# Mutating a minibinder against a bacterial amidohydrolase-related protein

The starting design is an 82-residue minibinder that faces its target mainly through two strands. The target is a bacterial amidohydrolase-related domain-containing protein, and the sequence here may be one domain of it.

Target sequence: MAKLEETEKWIDTQITSNFLYGIGEFTPGNERQIRQLDTVFQALMDTRIYPVWVHTFHPVAMKGIKLLMSLCEKYLDIPVIFGHLGGSNWMDVIKFAKEHDNVYLDLSAAFASIATKIALTELPERCLYSSDAPYGEPYLYRQLIEFVSPDKRTAEMVLGENISRLLELH

Starting design: GFNFYDADGRIIAVDAYLKGGSPIMVFVKNPTDREEELLLEAARLAARIEEARAEGDEELAEELEEEQEEVLEEIEASVAAR

Predicted complex (target, then binder):
Amino acid sequence: MAKLEETEKWIDTQITSNFLYGIGEFTPGNERQIRQLDTVFQALMDTRIYPVWVHTFHPVAMKGIKLLMSLCEKYLDIPVIFGHLGGSNWMDVIKFAKEHDNVYLDLSAAFASIATKIALTELPERCLYSSDAPYGEPYLYRQLIEFVSPDKRTAEMVLGENISRLLELH
Amino acid sequence: GFNFYDADGRIIAVDAYLKGGSPIMVFVKNPTDREEELLLEAARLAARIEEARAEGDEELAEELEEEQEEVLEEIEASVAAR
Repeated sequence: MAKLEETEKWIDTQITSNFLYGIGEFTPGNERQIRQLDTVFQALMDTRIYPVWVHTFHPVAMKGIKLLMSLCEKYLDIPVIFGHLGGSNWMDVIKFAKEHDNVYLDLSAAFASIATKIALTELPERCLYSSDAPYGEPYLYRQLIEFVSPDKRTAEMVLGENISRLLELH
Repeated sequence: GFNFYDADGRIIAVDAYLKGGSPIMVFVKNPTDREEELLLEAARLAARIEEARAEGDEELAEELEEEQEEVLEEIEASVAAR
């Protein structure tokens, strides 16, 4: 991901395989890393839009999250997944996602079950369930989502429909 | 690495570590039983790649990346054939 032209060529090569459906995980923590993400986002705008997945849990601090938020505002057409719901900063991340239709919330390893419940309640169509292999049994994680979801419809969206819709839209 | 599932609990998306650098997300719509097995193997390889990189073992990471690429190519061939 060093140069824009190399990134664009790489993206173009993957398009013919029908395999590239998203890019990440990125861990923004300084301006150099944000410049690299800006380059990736430009390449996506120049070639084909794909979701971008960014780690937003510890050790990523609120400074890195704010830089990512700025990129989300600059590139409104690019779906951005905030990995692990922003960790301890989950309130700010949920608030930001409510204001920005291109922002998606990954619920894996969320800081607290209340953060998960609030995200599911506020944004049922843009929450995503994943597992963080090899740490955990996907069946048990699905049961957790069903337990904390406000209703069965929300659980159905989060456990598969939301991610399938997101990955098919590219 | 991160894995995504469909509503039936079938693995449908995994991290792929191609040509070094950040992973890409690979997605298979409605995977067959064989494709699901291959996606699970790709996910196991992704976890091993992450561990090798965290330990600084770049030679092992590259070997594992090549193994994962072979699994992903088999998935792609399976999808194309149906």

All structures and binding outcomes here are computational estimates, and none has been measured.

On the binder's first strand, F2 rests against target E25, W53 and H84, while F4 sits among target L128, Y129, S130 and I163. Binder N3 and Y5 hydrogen-bond to target S131. In and just before the third strand, binder M25 and P23 pair their backbones with target G22 and G24, respectively. Nearby, binder I24 meets target W10, F27 meets target L167 and E168, and K29 forms a salt bridge with target E168.

Each variant is made from, and compared with, the best design so far, called the reference.

## L to D at position 72

Against the starting design, L to D at position 72 likely loses on binding. Binder L72, in the second helix, has no lasting target contact, and the variant cannot be placed on the target with confidence. Aspartate is a poor helix former and may unsettle the binder, but the contacts offer no explanation.

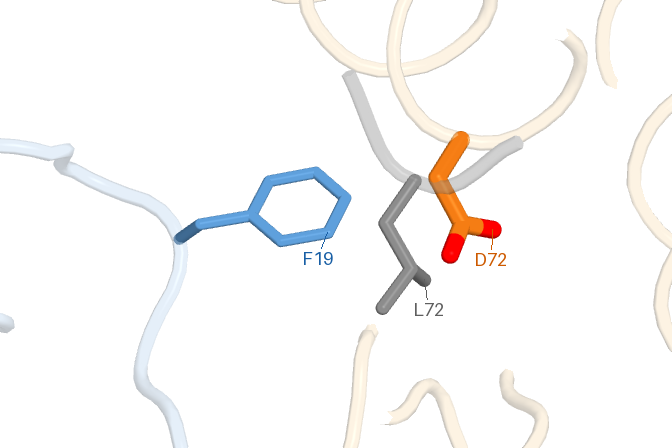
L to D at position 72 with target F19, showing the old side chain in gray, the new in orange and the target in blue. The close-ups each come from a single predicted structure, whose polar contacts are dashed; the text counts only contacts that most of the models share.

## F to Y at position 4

Placed in the reference, F to Y at position 4 shifts predicted binding favorably and is carried forward. The ring keeps its contacts with target L128, Y129, S130 and I163, and the residue now hydrogen-bonds to target W53 and D106. Tyrosine probably suits this site because its hydroxyl reaches polar partners while its ring covers the nonpolar surface. The third strand also gains backbone hydrogen bonds to target L20 and G24.

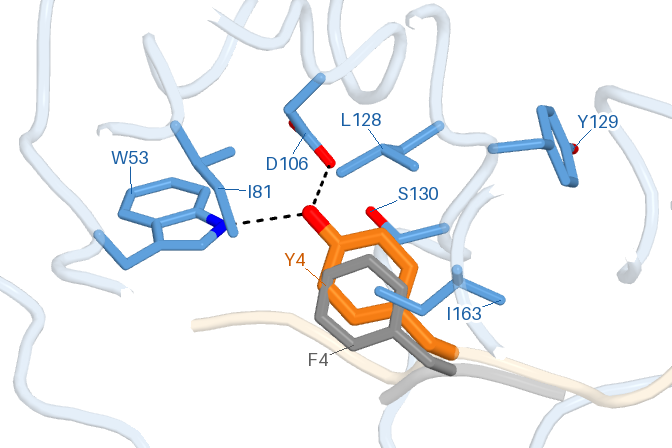
F to Y at position 4, with target W53, D106, L128, Y129 and I163.

## D to S at position 8

For D to S at position 8, the computed call is improved binding, and this variant becomes the reference. Binder D8, in a loop, only grazes target R142, and serine has no consistent partner. The contacts do not explain the gain.

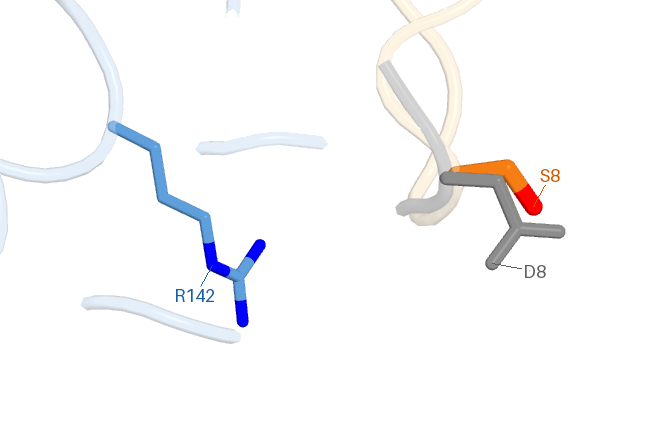
D to S at position 8, with target R142.

## N to I at position 3

Checked in silico, N to I at position 3 looks like a wash, so N3 stays. This first-strand position keeps its backbone pairing with target S131, loses a hydrogen bond to target S130 and gains contact with target A133 and P134. Backbone pairing needs no particular side chain, which may explain the tolerance.

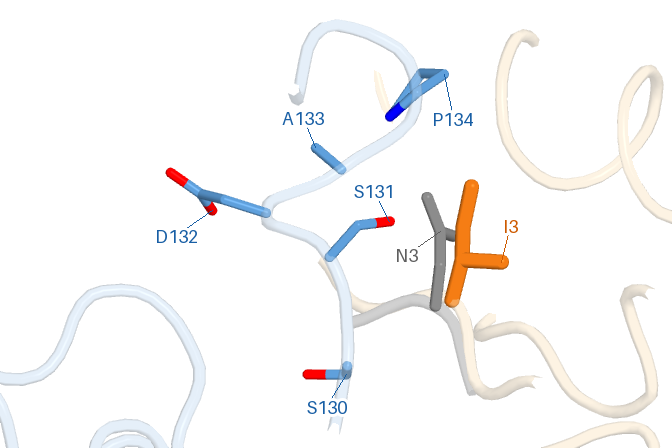
N to I at position 3, with target S130, S131, A133 and P134.

## F to W at position 2

With F to W at position 2, predicted affinity is lower than the reference's. Both rings lie against target W53, so the larger one finds no new partner, while binder P23 loses target F26 and third-strand contacts rearrange. The extra bulk may disturb how its neighbors sit.

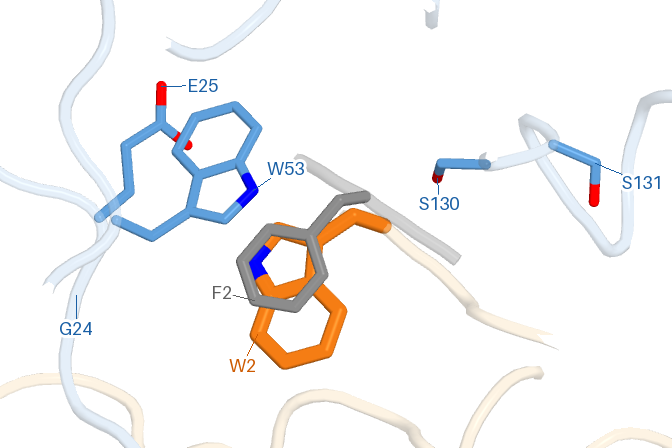
F to W at position 2, with target E25, W53 and S130.

## M to Q at position 25

Against the reference, M to Q at position 25 is predicted to lose heavily on binding. Binder M25 touches target G22 and L167. Glutamine still pairs its backbone with the target strand, but trades target L167 for W53. A plausible cause is that a polar amide sheds water poorly in a spot suited to methionine's flexible, nonpolar chain.

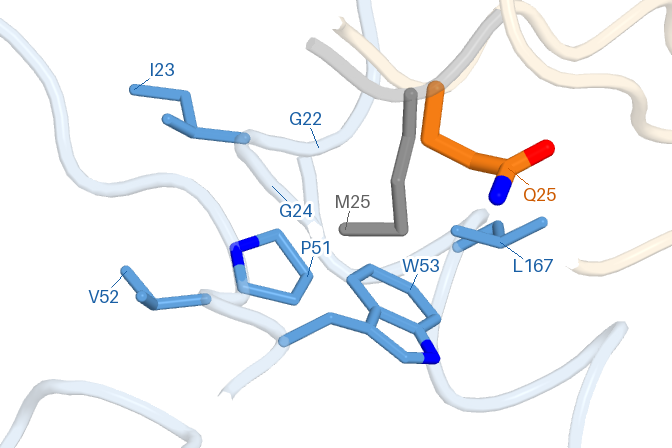
M to Q at position 25, with target G22, W53 and L167.

## V to L at position 79

Introducing V to L at position 79 leaves modelled binding about where it was, and V79 stays. This second-helix residue switches from target L20 to F19, apparently exchanging one nonpolar contact for another of similar worth.

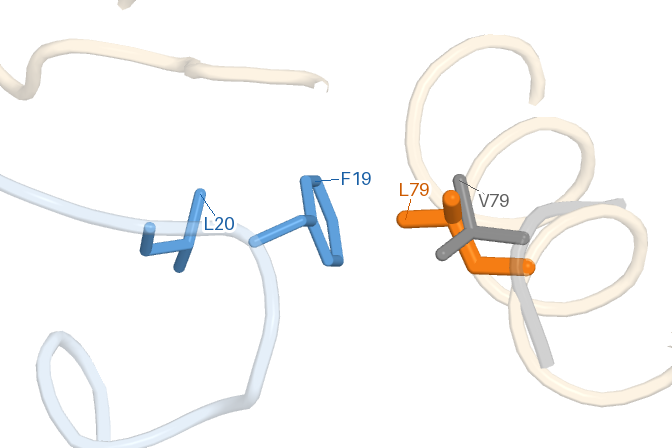
V to L at position 79, with target F19 and L20.

## S to L at position 22

For S to L at position 22, the prediction is stronger binding, and the mutation joins the reference. Serine in this loop touches only target W10, whereas leucine reaches target W10, I23, F26 and V40. These form a hydrophobic patch, and covering it probably supplies the gain.

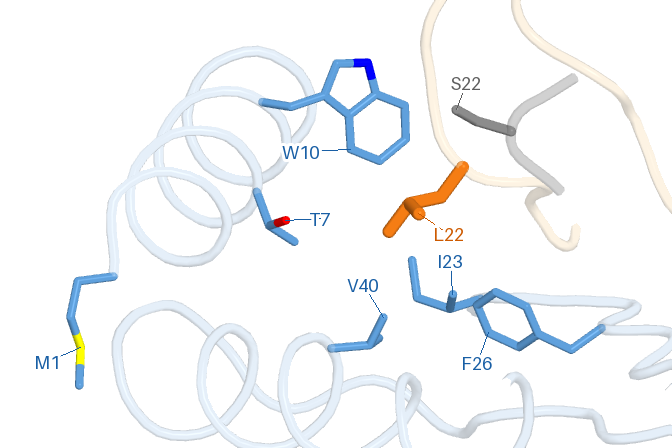
S to L at position 22, with target W10, I23, F26 and V40.

## P to V at position 23

In the computation, P to V at position 23 looks like a major downgrade. Valine keeps the backbone hydrogen bond to target G24 and the contact with target E25, but lets go of target F26. Next door, binder L22 loses target I23. Proline's ring restricts the backbone, so it may hold this loop in a shape that serves both residues.

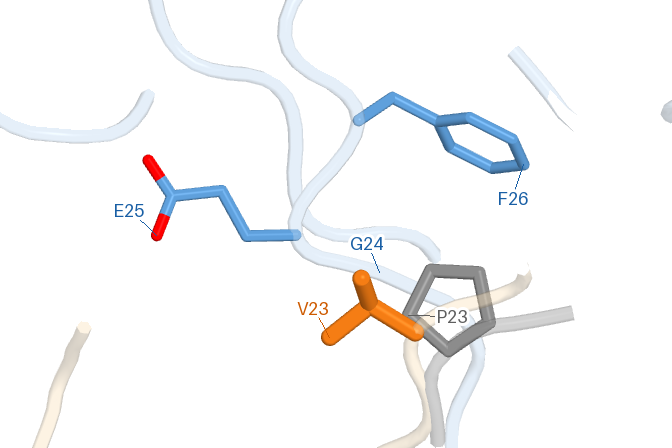
P to V at position 23, with target G24, E25 and F26.

## G to A at position 9

With G to A at position 9, expected affinity falls below the reference's. Glycine only brushes target R142 and alanine has no stable partner, yet the binder shifts on the target, and its F2 leaves target E25 and W53. Glycine allows backbone angles that alanine disfavors, and this loop may need them.

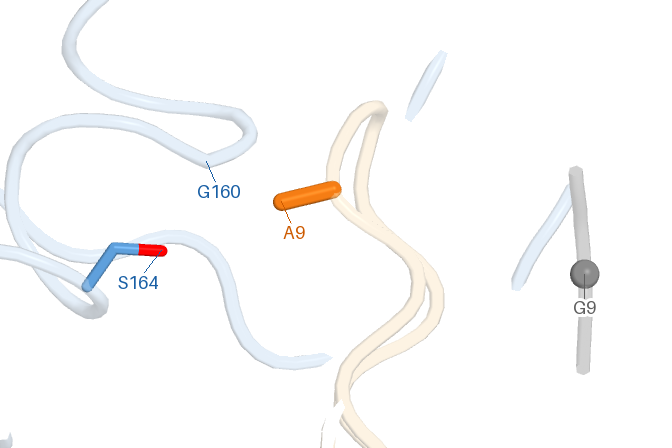
G to A at position 9, with the old binder overlaid on the new pose and target G160 and S164 drawn.

## A to P at position 13

Against the reference, A to P at position 13 likely loses on binding. Binder A13, in the second strand, just skims target L167, and proline makes no persistent contact. Binder F2 again loses target E25 and W53, while binder Y5 pairs with target L159 and G160. Proline lacks a backbone amide hydrogen and may distort the sheet that positions the first strand.

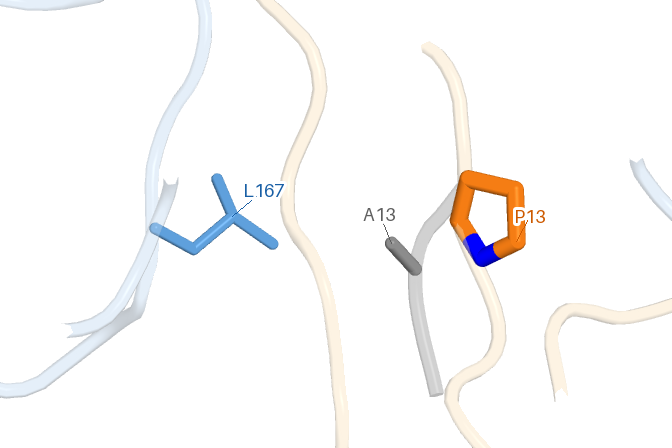
A to P at position 13, with target L167.

## E to V at position 76

Placed in the reference, E to V at position 76 shifts computed binding unfavorably. Glutamate extends from the second helix to target N18 and F19, and valine holds neither. The shorter side chain probably cannot span the gap.

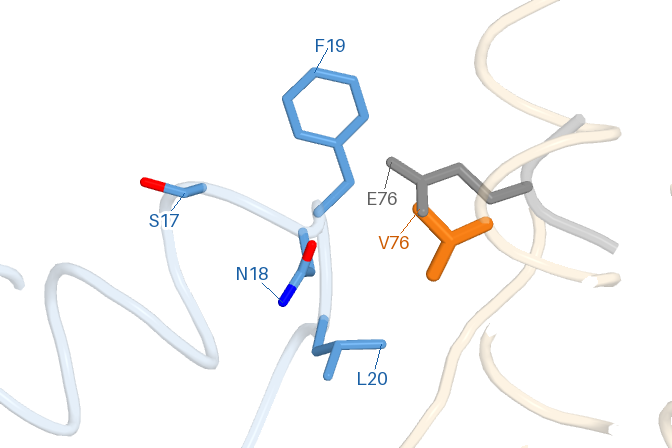
E to V at position 76, with target S17, N18, F19 and L20.

## L to V at position 22

For L to V at position 22, the computed call is weakened binding. Valine gives up target W10, I23, F26 and V40 and lies against target E6 and T7 instead. Being nonpolar appears insufficient here without leucine's reach into the patch.

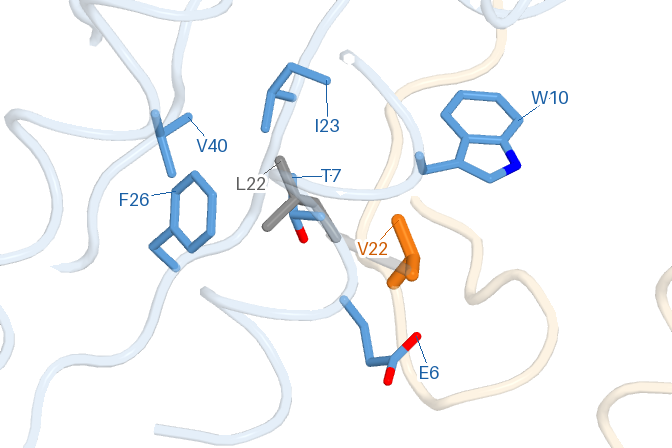
L to V at position 22, with target E6, T7, W10, I23, F26 and V40.

## Y to L at position 4

Checked in silico, Y to L at position 4 looks like a downgrade. Leucine touches target W53, S130 and I163, but loses target L128 and Y129 and cannot make the hydrogen bonds to target W53 and D106. It seems to replace only part of the ring's work and none of the hydroxyl's.

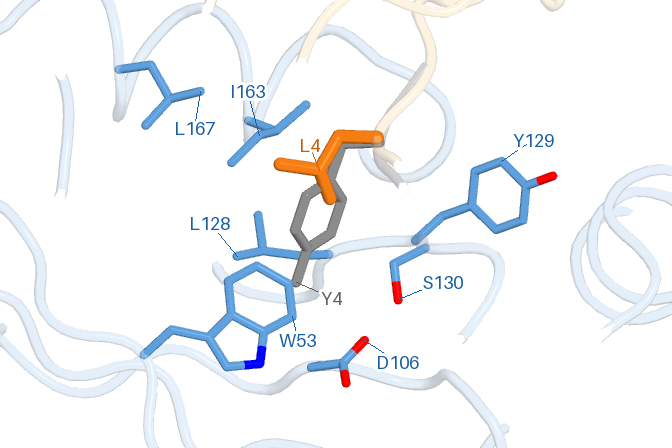
Y to L at position 4, with target W53, D106, S130 and I163.

## F to L at position 2

With F to L at position 2, predicted affinity is about the same, and F2 stays. Leucine keeps the contacts with target E25 and W53, suggesting that moderate nonpolar bulk serves here even without an aromatic ring.

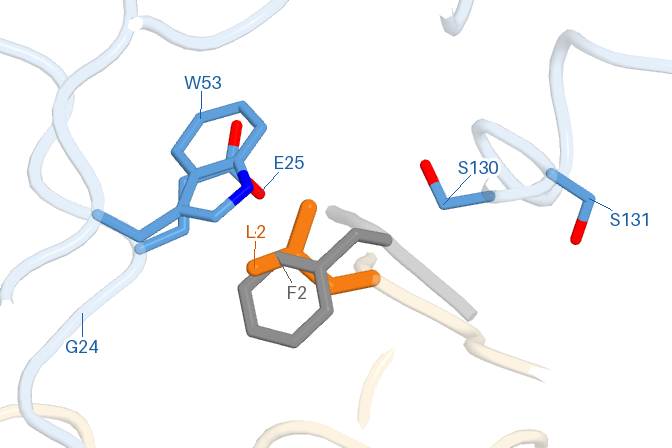
F to L at position 2, with target E25 and W53.

## F to S at position 2

Against the reference, F to S at position 2 is expected to lose by a wide margin. Serine loses target W53 and makes only glancing contact with target E25, S130, S131 and D132. Binder L22 also slips from target I23 and F26. A small polar residue probably leaves empty the space that phenylalanine or leucine fills.

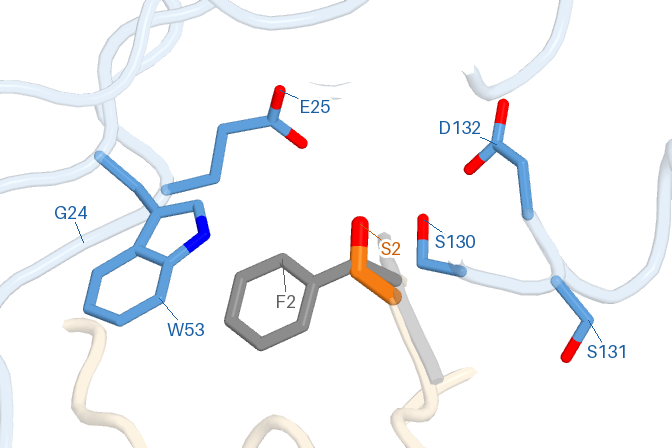
F to S at position 2, with target E25, W53, S130, S131 and D132.

## Y to Q at position 4

Introducing Y to Q at position 4 shifts predicted binding sharply downward. Of tyrosine's partners, glutamine retains only target I163. Its amide could form hydrogen bonds, yet makes none to target W53 or D106, suggesting that the ring both fills the site and positions the polar group.

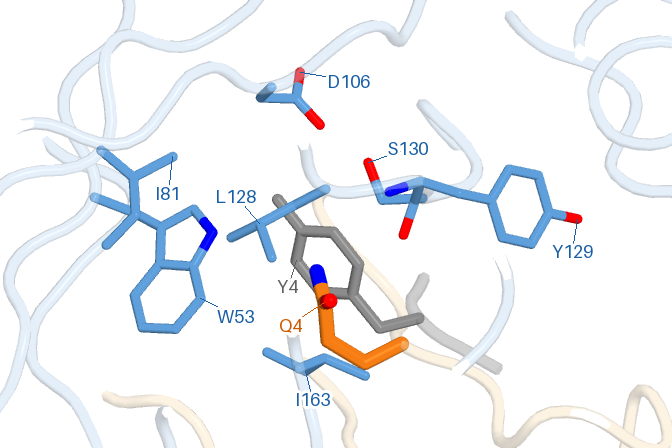
Y to Q at position 4, with target W53, D106, L128, Y129 and I163.

## The resulting design

The best design carries F to Y at position 4, D to S at position 8 and S to L at position 22. It is predicted to bind far better than the start, and its interface is modelled with confidence.

Final sequence: GFNYYDASGRIIAVDAYLKGGLPIMVFVKNPTDREEELLLEAARLAARIEEARAEGDEELAEELEEEQEEVLEEIEASVAAR

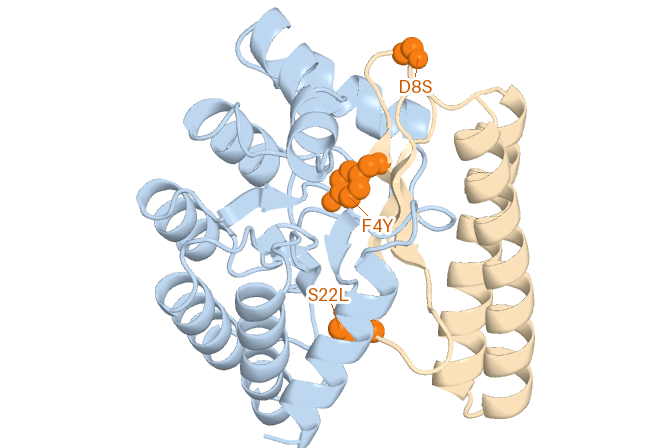
The whole final complex, with the target pale blue, the binder pale orange and side chains that differ from the start as orange spheres.

## What this target wants from a binder

The predictions favor a binder that pairs its backbone with target Y21, G22 and G24 on one side and target S131 on the other. On the binder's first strand, they favor tyrosine at position 4, reaching target W53 and D106, over phenylalanine, leucine and especially glutamine. Position 2 does best with phenylalanine or leucine against target W53, as tryptophan appears too large and serine much too small or polar.

Around the third strand, they favor leucine at position 22 on the hydrophobic patch by target W10, proline at 23, and methionine over glutamine at 25, beside target L167. In the second helix, glutamate at 76 keeps a reach to target N18 and F19 that valine lacks.

Binder positions 3 and 79 tolerate the mutations tried. Where direct contact is sparse, the predictions favor serine over aspartate at 8, and advise against alanine at 9, proline at 13 and aspartate at 72.